Nanobody recognition of a FeoA-like protein

The target is the ferrous iron transporter FeoA-like domain-containing protein: MKTLKATPCGQTVKVVKIENKGPIKRRIMDMGITKGVNIFVRKVAPLGDPIEVTVRGYELSLRKADAESIIVE

The starting nanobody, numbered sequentially along its chain, is: QVQLQESGGGLVQAGGSLRLSCAASGSVSSIYFAGWYRQAPGKEREFVATIFSNGRTYYADSVKGRFTISRDNAKNTVYLQMNSLKPEDTAVYYCAVVARDEDDDEDYEEYWGQGTQVTVSS

Predicted starting complex, target first:
């Protein structure tokens, strides 16, 4: 299974699940990232952090650590 | 199961105001994401505004400064106050929420209302 962190710029992927439990998962879901949502990876900063995405029509900046927890297909 | 009912649409003159409501009912244990989308004739559905459970909001650039999203958690209701309306705002407005069916953090579901027509005349 692949993660959002490993997703190249220009791709749209669908969230399968959030691997971690507790506060990290809650924070990710509070940003609108939930099972079944499509995420477009707009831009990845030079060190892989942050990752700029479009989700649900709005733009988010994600830390690579959070993106590692987001399982996609 | 969650059901959404939009209301508050109608016909209004340019420069006018409307307030849309979206009431959630059914087996709602928590709402983490709520938002408004719209679809004009011949166009794809587009994002308008969203409000998260922590009160954080996002707006499309085309409505920023004119529309305000809010929520009343006691009533499980989300509102969209639309001011300074333009003919370009004419569309069917849809409410969407992400809510938990049960106290299982793996089972969030996305729910959509039937839509409410907003028509802005010049």
């Amino acid at each position: 299974m692949k993660t959002l962190k490993a997703t190249p710029c220009g791709q749209t992927v669908k969230v399968v699940k959030i691997e971690n439990k507790g506060p990290i998962k809650r924070r990710i879901m509070d940003m609108g990232i939930t099972k079944g949502v499509n995420i477009f990876v707009r831009k990845v900063a030079p060190l892989g952090d942050p990752i700029e995405v479009t989700v649900r029509g709005y733009e988010l900046s994600l830390r690579k650590a959070d993106a590692e927890s987001i399982i996609v297909e | 199961q969650v059901q959404l009912q939009e209301s508050g649409g109608g016909l209004v003159q340019a420069g006018g105001s409307l307030r849309l409501s979206c009431a959630a009912s059914g087996s709602v244990s928590s709402i983490y994401f709520a938002g408004w989308y719209r679809q004009a004739p011949g166009k794809e559905r587009e994002f308008v505004a969203t409000i998260f459970s922590n009160g954080r909001t996002y707006y499309a650039d085309s409505v920023k400064g004119r529309f305000t999203i809010s929520r009343d958690n006691a009533k499980n209701t989300v509102y969209l106050q639309m001011n300074s309306l333009k003919p370009e705002d004419t569309a069917v407005y849809y409410c969407a929420v992400v809510a938990r069916d049960e106290d299982d953090d793996e089972d969030y579901e996305e729910y959509w209302g039937q839509g409410t027509q907003v028509t802005v005349s010049s």

All structures and binding outcomes here are computational predictions, and none has been measured.

Variant 1. Changing binder tyrosine 58 to leucine in CDR2 and tyrosine 108 to phenylalanine in CDR3 is expected to help. Leu58 still rests against the target's own Tyr58 but gives up target Leu60, while Phe108 retains the contact with target Met29. Removing hydroxyls may suit these largely nonpolar partners, though neither replacement is tested alone. This variant becomes the baseline.

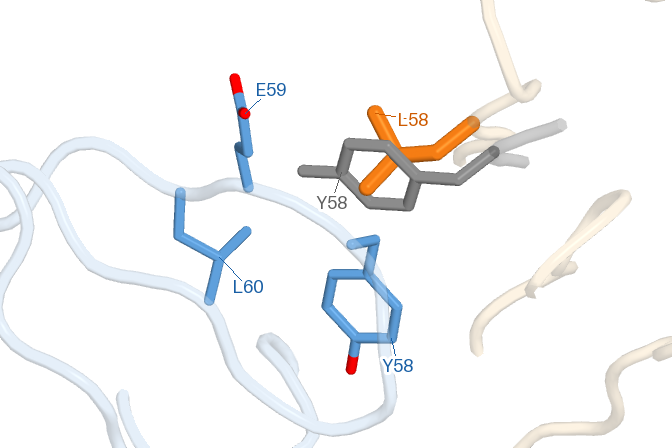
Binder tyrosine 58 to leucine near target Tyr58 and Leu60, with the old side chain gray, the new one orange and target residues blue. The close-ups each come from a single predicted structure, whose polar contacts are dashed; the description keeps to bonds found in a majority of the models.

Variant 2. With binder tyrosine 32 changed to valine in CDR1, predicted binding is stronger. The contact shifts from target Met29 to Asp30, and binder Glu106 and Phe108 gain packing against target Lys25 and Thr34, respectively. The smaller side chain may let CDR3 settle against the target. Valine is carried forward.

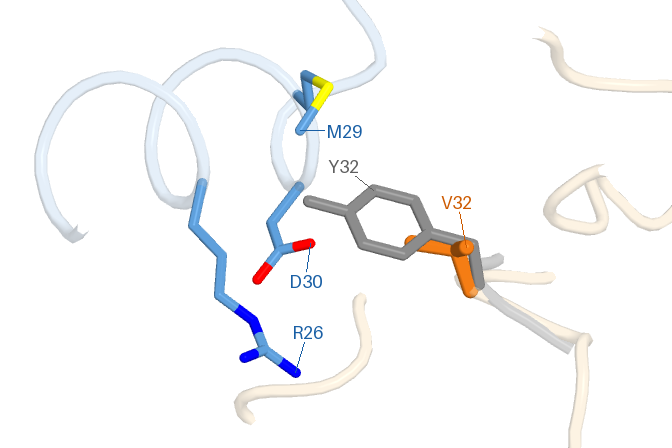
Binder tyrosine 32 to valine near target Arg26, Met29 and Asp30.

Variant 3. Replacing binder phenylalanine 52 with threonine, leucine 58 with phenylalanine and aspartate 107 with histidine gives a far poorer predicted binder. No reliable binding arrangement emerges. In the baseline, Phe52 lies against target Met31 and Tyr58, and Asp107 pairs with target Lys35, so losing the ring or the charge could contribute.

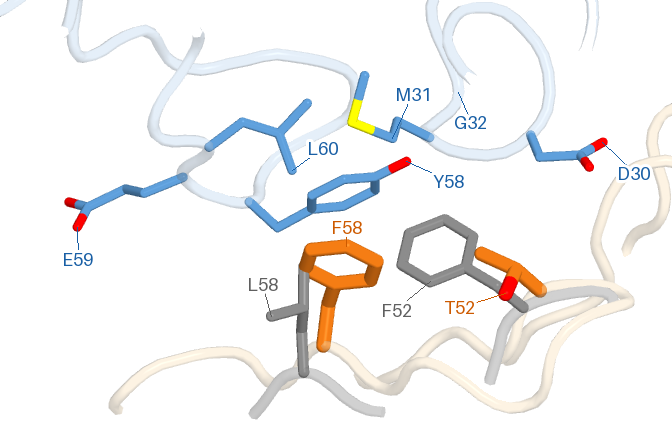
Binder leucine 58 to phenylalanine and phenylalanine 52 to threonine near target Met31, Tyr58 and Leu60.

Variant 4. The binder changes phenylalanine 33 to methionine in CDR1, with phenylalanine 52 to histidine and arginine 56 to serine in CDR2, and the modelled interaction gets weaker. Met33 trades target Gly32 for Tyr58, His52 trades target Tyr58 for Asp30, and Ser56 has no lasting contact. The salt bridge to target Lys35 also disappears. Polar histidine may cover the hydrophobic patch less well than phenylalanine.

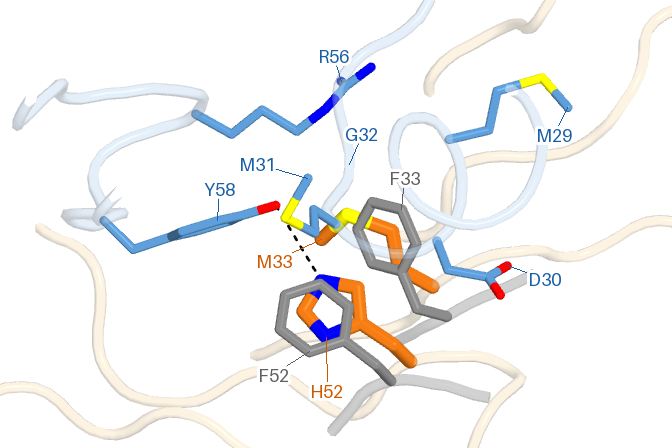
Binder phenylalanine 33 to methionine and phenylalanine 52 to histidine near target Asp30, Met31, Arg56 and Tyr58.

Variant 5. Binder phenylalanine 33 to histidine, together with aspartate 105 to glutamate in CDR3, is expected to hurt. His33 keeps target Gly32 but lets go of target Arg56, and binder Val32 leaves target Asp30. Position 105, which only grazed target Met29, now has no stable partner. The added polarity at 33 is a plausible cause.

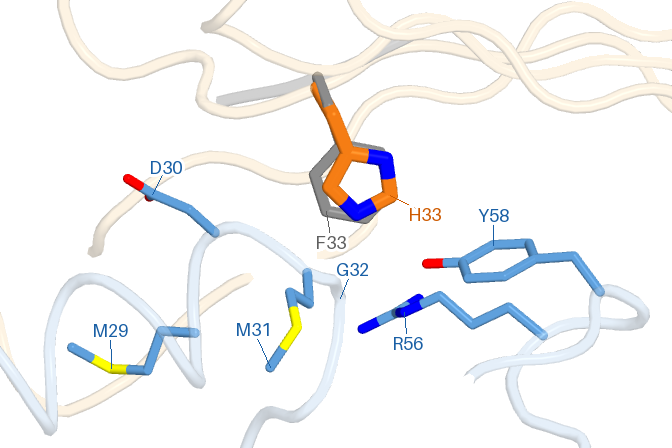
Binder phenylalanine 33 to histidine near target Gly32, Arg56 and Tyr58.

Variant 6. Predicted binding is much weaker with binder threonine 50 to phenylalanine, arginine 56 to leucine and valine 98 to glutamate. The complex cannot be modelled with confidence. Val98 had packed against target Arg56, and a partly buried charge in its place may be costly, as may a bulky ring beside target Tyr58.

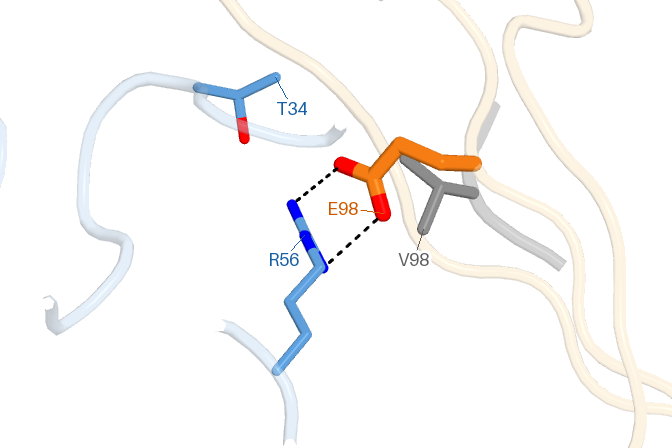
Binder valine 98 to glutamate near target Thr34 and Arg56.

Variant 7. On its own, binder leucine 58 to methionine weakens the modelled interaction. Methionine reaches target Leu60 as well as Tyr58, but the contacts of binder Val32 with target Asp30 and binder Asp107 with target Lys35 are lost. The longer side chain may shift the binder at the expense of distant contacts.

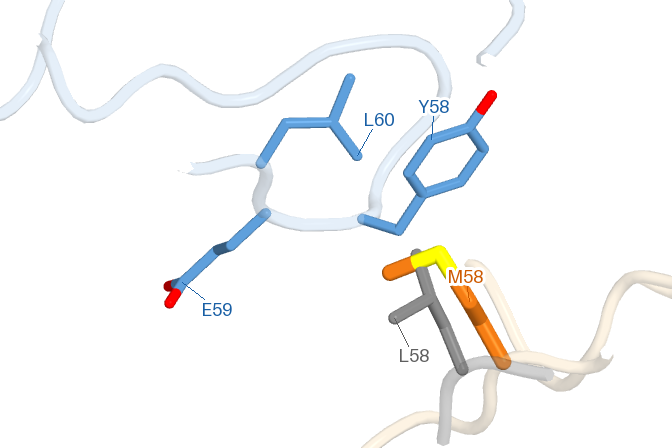
Binder leucine 58 to methionine near target Tyr58 and Leu60.

Variant 8. Binder arginine 56 to tryptophan with aspartate 105 to glutamate makes a better predicted binder. Trp56 has no persistent partner in this model, whereas arginine brushed target Met31, and Glu105 only skims target Met29, as aspartate did. Binder Phe33 gains contact with target Tyr58, but the contacts otherwise explain little. Both replacements enter the baseline.

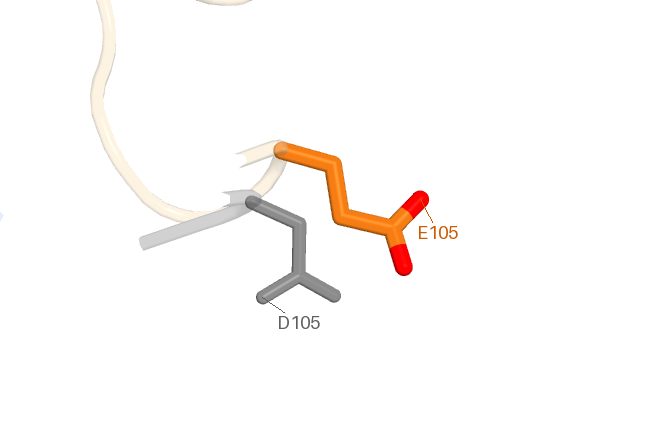
Binder aspartate 105 to glutamate, with no target residue near enough to be drawn.

Variant 9. When binder phenylalanine 33 goes to leucine, serine 53 to arginine and valine 98 to leucine, the modelled interaction gets stronger. Leu33 sits lightly against target Asp30, Met31, Gly32 and Tyr58, where the ring packed more closely. Arg53 lacks serine's faint contact with target Asp30, and Leu98 keeps the packing against target Arg56. The leucines may fit better, although the contacts show no clear gain. All three are carried forward.

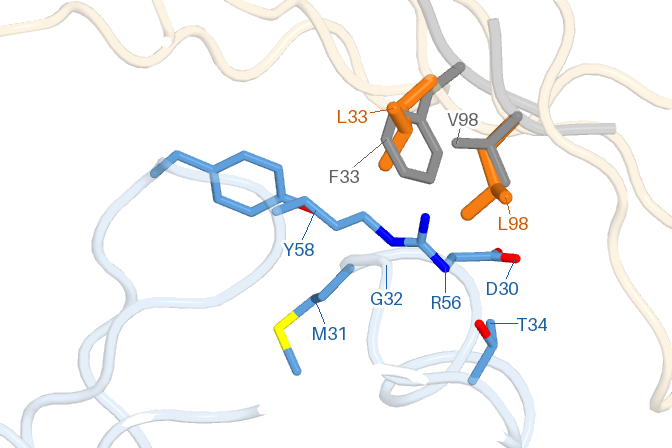
Binder phenylalanine 33 to leucine and valine 98 to leucine near target Gly32, Thr34, Arg56 and Tyr58.

Variant 10. Binder leucine 98 to tryptophan plus phenylalanine 108 to tyrosine is expected to hurt greatly. Trp98 still meets target Arg56, Tyr108 adds a hydrogen bond to the backbone of target Met29, and CDR3 gains contacts with target Lys35. However, the salt bridges from binder Arg100 to target Asp30 and binder Glu110 to target Arg56 break. The added bulk may displace the loop.

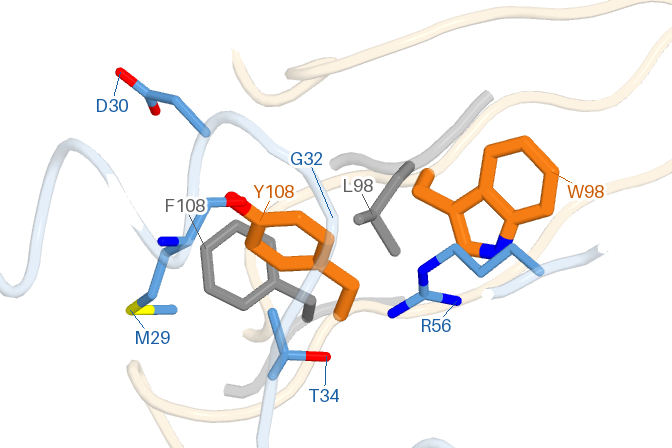
Binder phenylalanine 108 to tyrosine and leucine 98 to tryptophan near target Met29, Thr34 and Arg56.

Variant 11. The single replacement of binder phenylalanine 52 with tyrosine leaves predicted binding weaker. Tyr52 hydrogen-bonds to the backbone of target Met31 and touches Asp30, but no longer packs against target Tyr58. The new bond apparently does not repay the lost aromatic contact, which histidine also gave up.

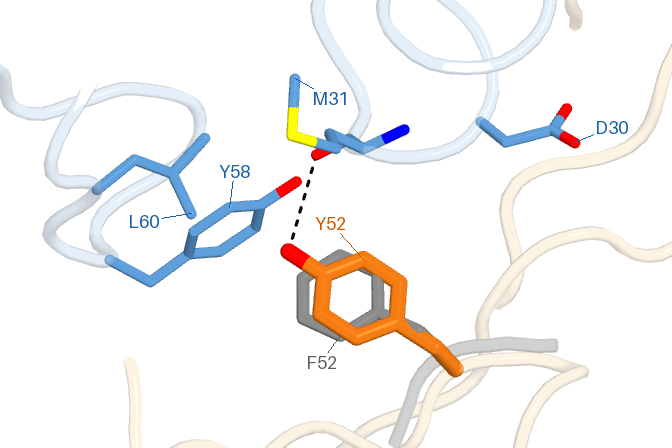
Binder phenylalanine 52 to tyrosine near target Asp30, Met31 and Tyr58.

Variant 12. Combining binder valine 32 to arginine, threonine 50 to phenylalanine and glutamate 110 to aspartate yields a much poorer predicted binder. Arg32 forms a salt bridge with target Asp30 while binder Arg100 loses its own, suggesting competition for one carboxylate. Phe50 and Asp110 keep their predecessors' partners, target Tyr58 and Arg56, but framework Tyr37 stops packing against that arginine.

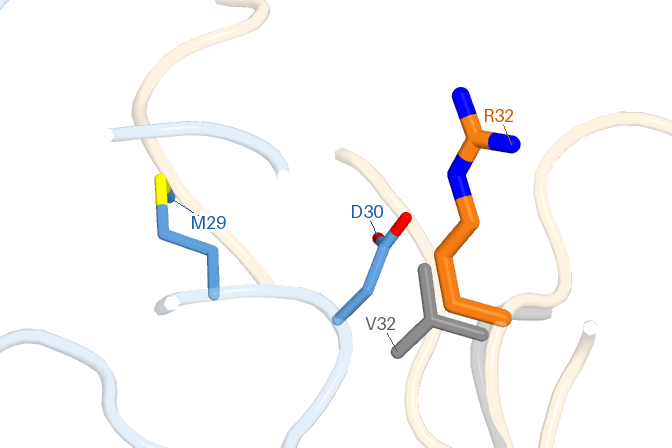
Binder valine 32 to arginine near target Met29 and Asp30.

Variant 13. With binder leucine 58 to phenylalanine and glutamate 105 to aspartate, the modelled interaction gets far weaker. Phe58 extends to target Leu60 and Asp105 pairs with target Arg26, yet binder Tyr37 loses its packing against target Arg56. As with methionine, greater reach at 58 may disturb the fit elsewhere.

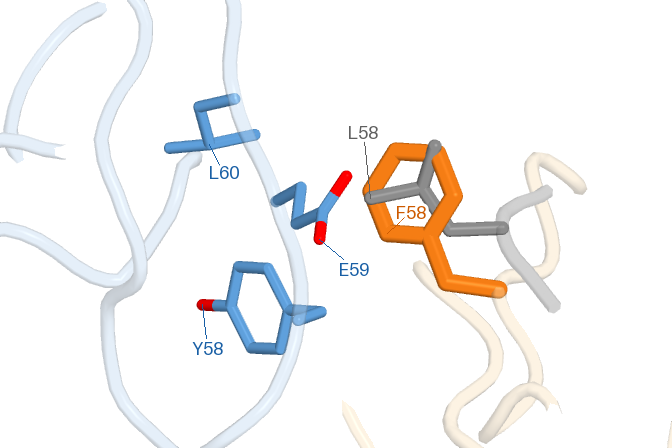
Binder leucine 58 to phenylalanine near target Tyr58 and Leu60.

Variant 14. Binder leucine 33 to isoleucine, leucine 98 to asparagine and arginine 100 to lysine are together expected to hurt. Ile33 keeps the same light contacts, and Asn98 adds a hydrogen bond to target Arg56. Lys100 escapes the like charge of target Arg26 but forfeits the salt bridge to target Asp30. That loss may outweigh new CDR3 contacts with target Lys35.

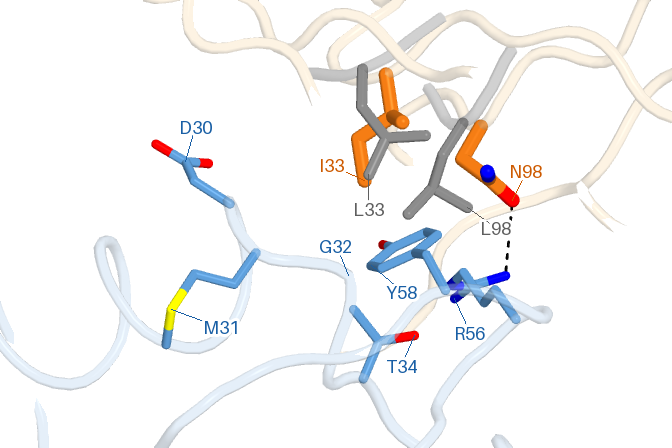
Binder leucine 33 to isoleucine and leucine 98 to asparagine near target Gly32, Arg56 and Tyr58.

Variant 15. Predicted binding is far weaker after binder valine 32 to proline alone. Proline scarcely reaches target Asp30, whose salt bridge passes from binder Arg100 to Arg53. Proline's constrained backbone may reshape CDR1 and unsettle the neighboring loops.

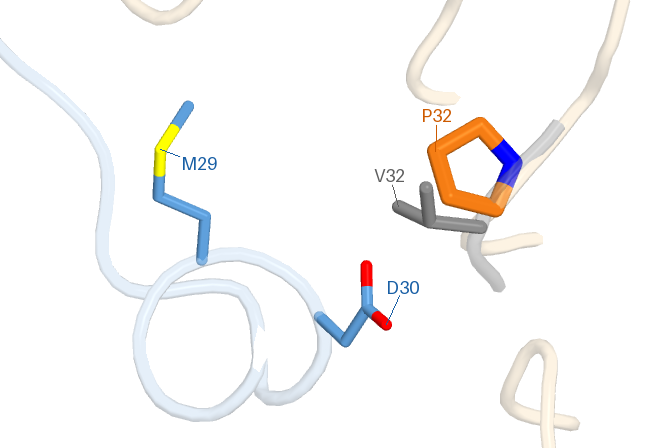
Binder valine 32 to proline near target Met29 and Asp30.

Variant 16. Binder alanine 99 to valine in CDR3 leaves predicted binding essentially unchanged. Neither side chain holds a contact with the target, although binder Val32 slips away from target Asp30. The baseline retains alanine.

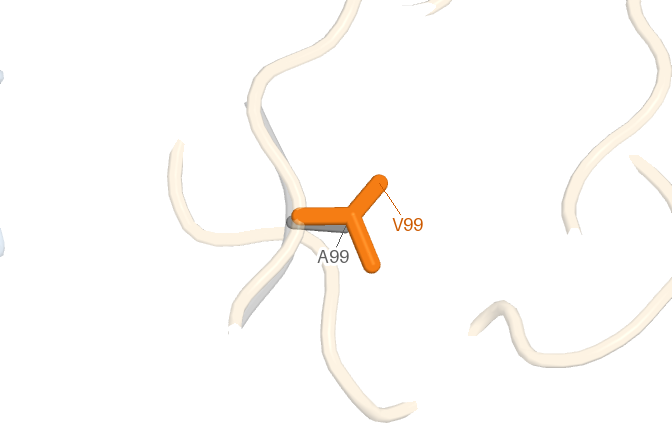
Binder alanine 99 to valine, with no target residue within drawing range.

Variant 17. Binder leucine 33 to glutamate with leucine 58 to phenylalanine produces a far poorer predicted binder. No dependable pose is found. Glutamate would bring a negative charge close to target Asp30, but Phe58 also appears in other unfavorable variants, so the cause remains uncertain.

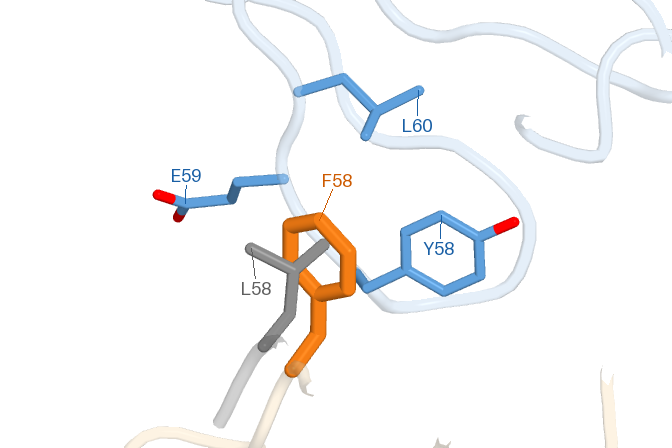
Binder leucine 58 to phenylalanine near target Tyr58, Glu59 and Leu60.

The best design is variant 9, a far better predicted binder than the start, with a confidently modelled interface. It carries Val32, Leu33, Arg53, Trp56, Leu58, Leu98, Glu105 and Phe108.

Its sequence is: QVQLQESGGGLVQAGGSLRLSCAASGSVSSIVLAGWYRQAPGKEREFVATIFRNGWTLYADSVKGRFTISRDNAKNTVYLQMNSLKPEDTAVYYCAVLARDEDDEEDFEEYWGQGTQVTVSS

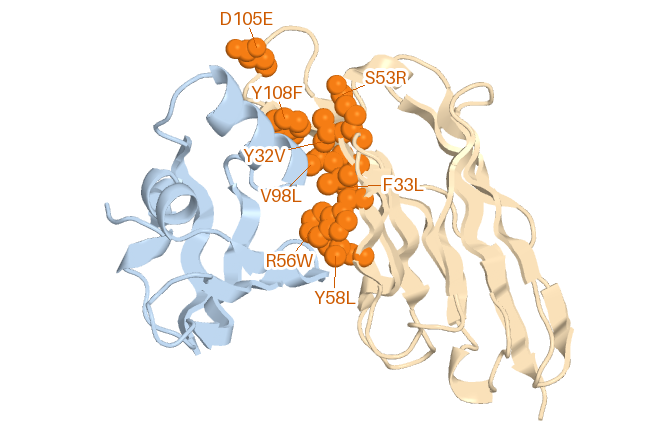
The final complex, with the target pale blue, the binder pale orange and the side chains that differ from the start as orange spheres.

The predictions favor a largely nonpolar cover for target Met31 and Tyr58, built from binder Phe47, Thr50, Phe52 and Leu58, with Trp56 reaching target Leu60 in the final model. Single replacements support phenylalanine at 52, leucine at 58 and valine at 32 beside target Asp30. Leucines at 33 and 98, and Phe108 against target Met29 and Thr34, have support only in combination. Framework Tyr37 hydrogen-bonds to the backbone of target Arg56.

Around this core, the predictions favor complementary charges in CDR3: binder Arg100 with target Asp30, Glu106 with Lys25, Asp107 with Lys35, and Glu110 with Arg56. They disfavor proline at binder position 32, tyrosine at 52 and methionine at 58. On the weaker evidence of combined replacements, they also disfavor phenylalanine at 50 or 58, polar side chains at 33, and bulky or polar ones at 98. An added hydrogen bond or salt bridge is not expected to help when it comes at the cost of these existing contacts.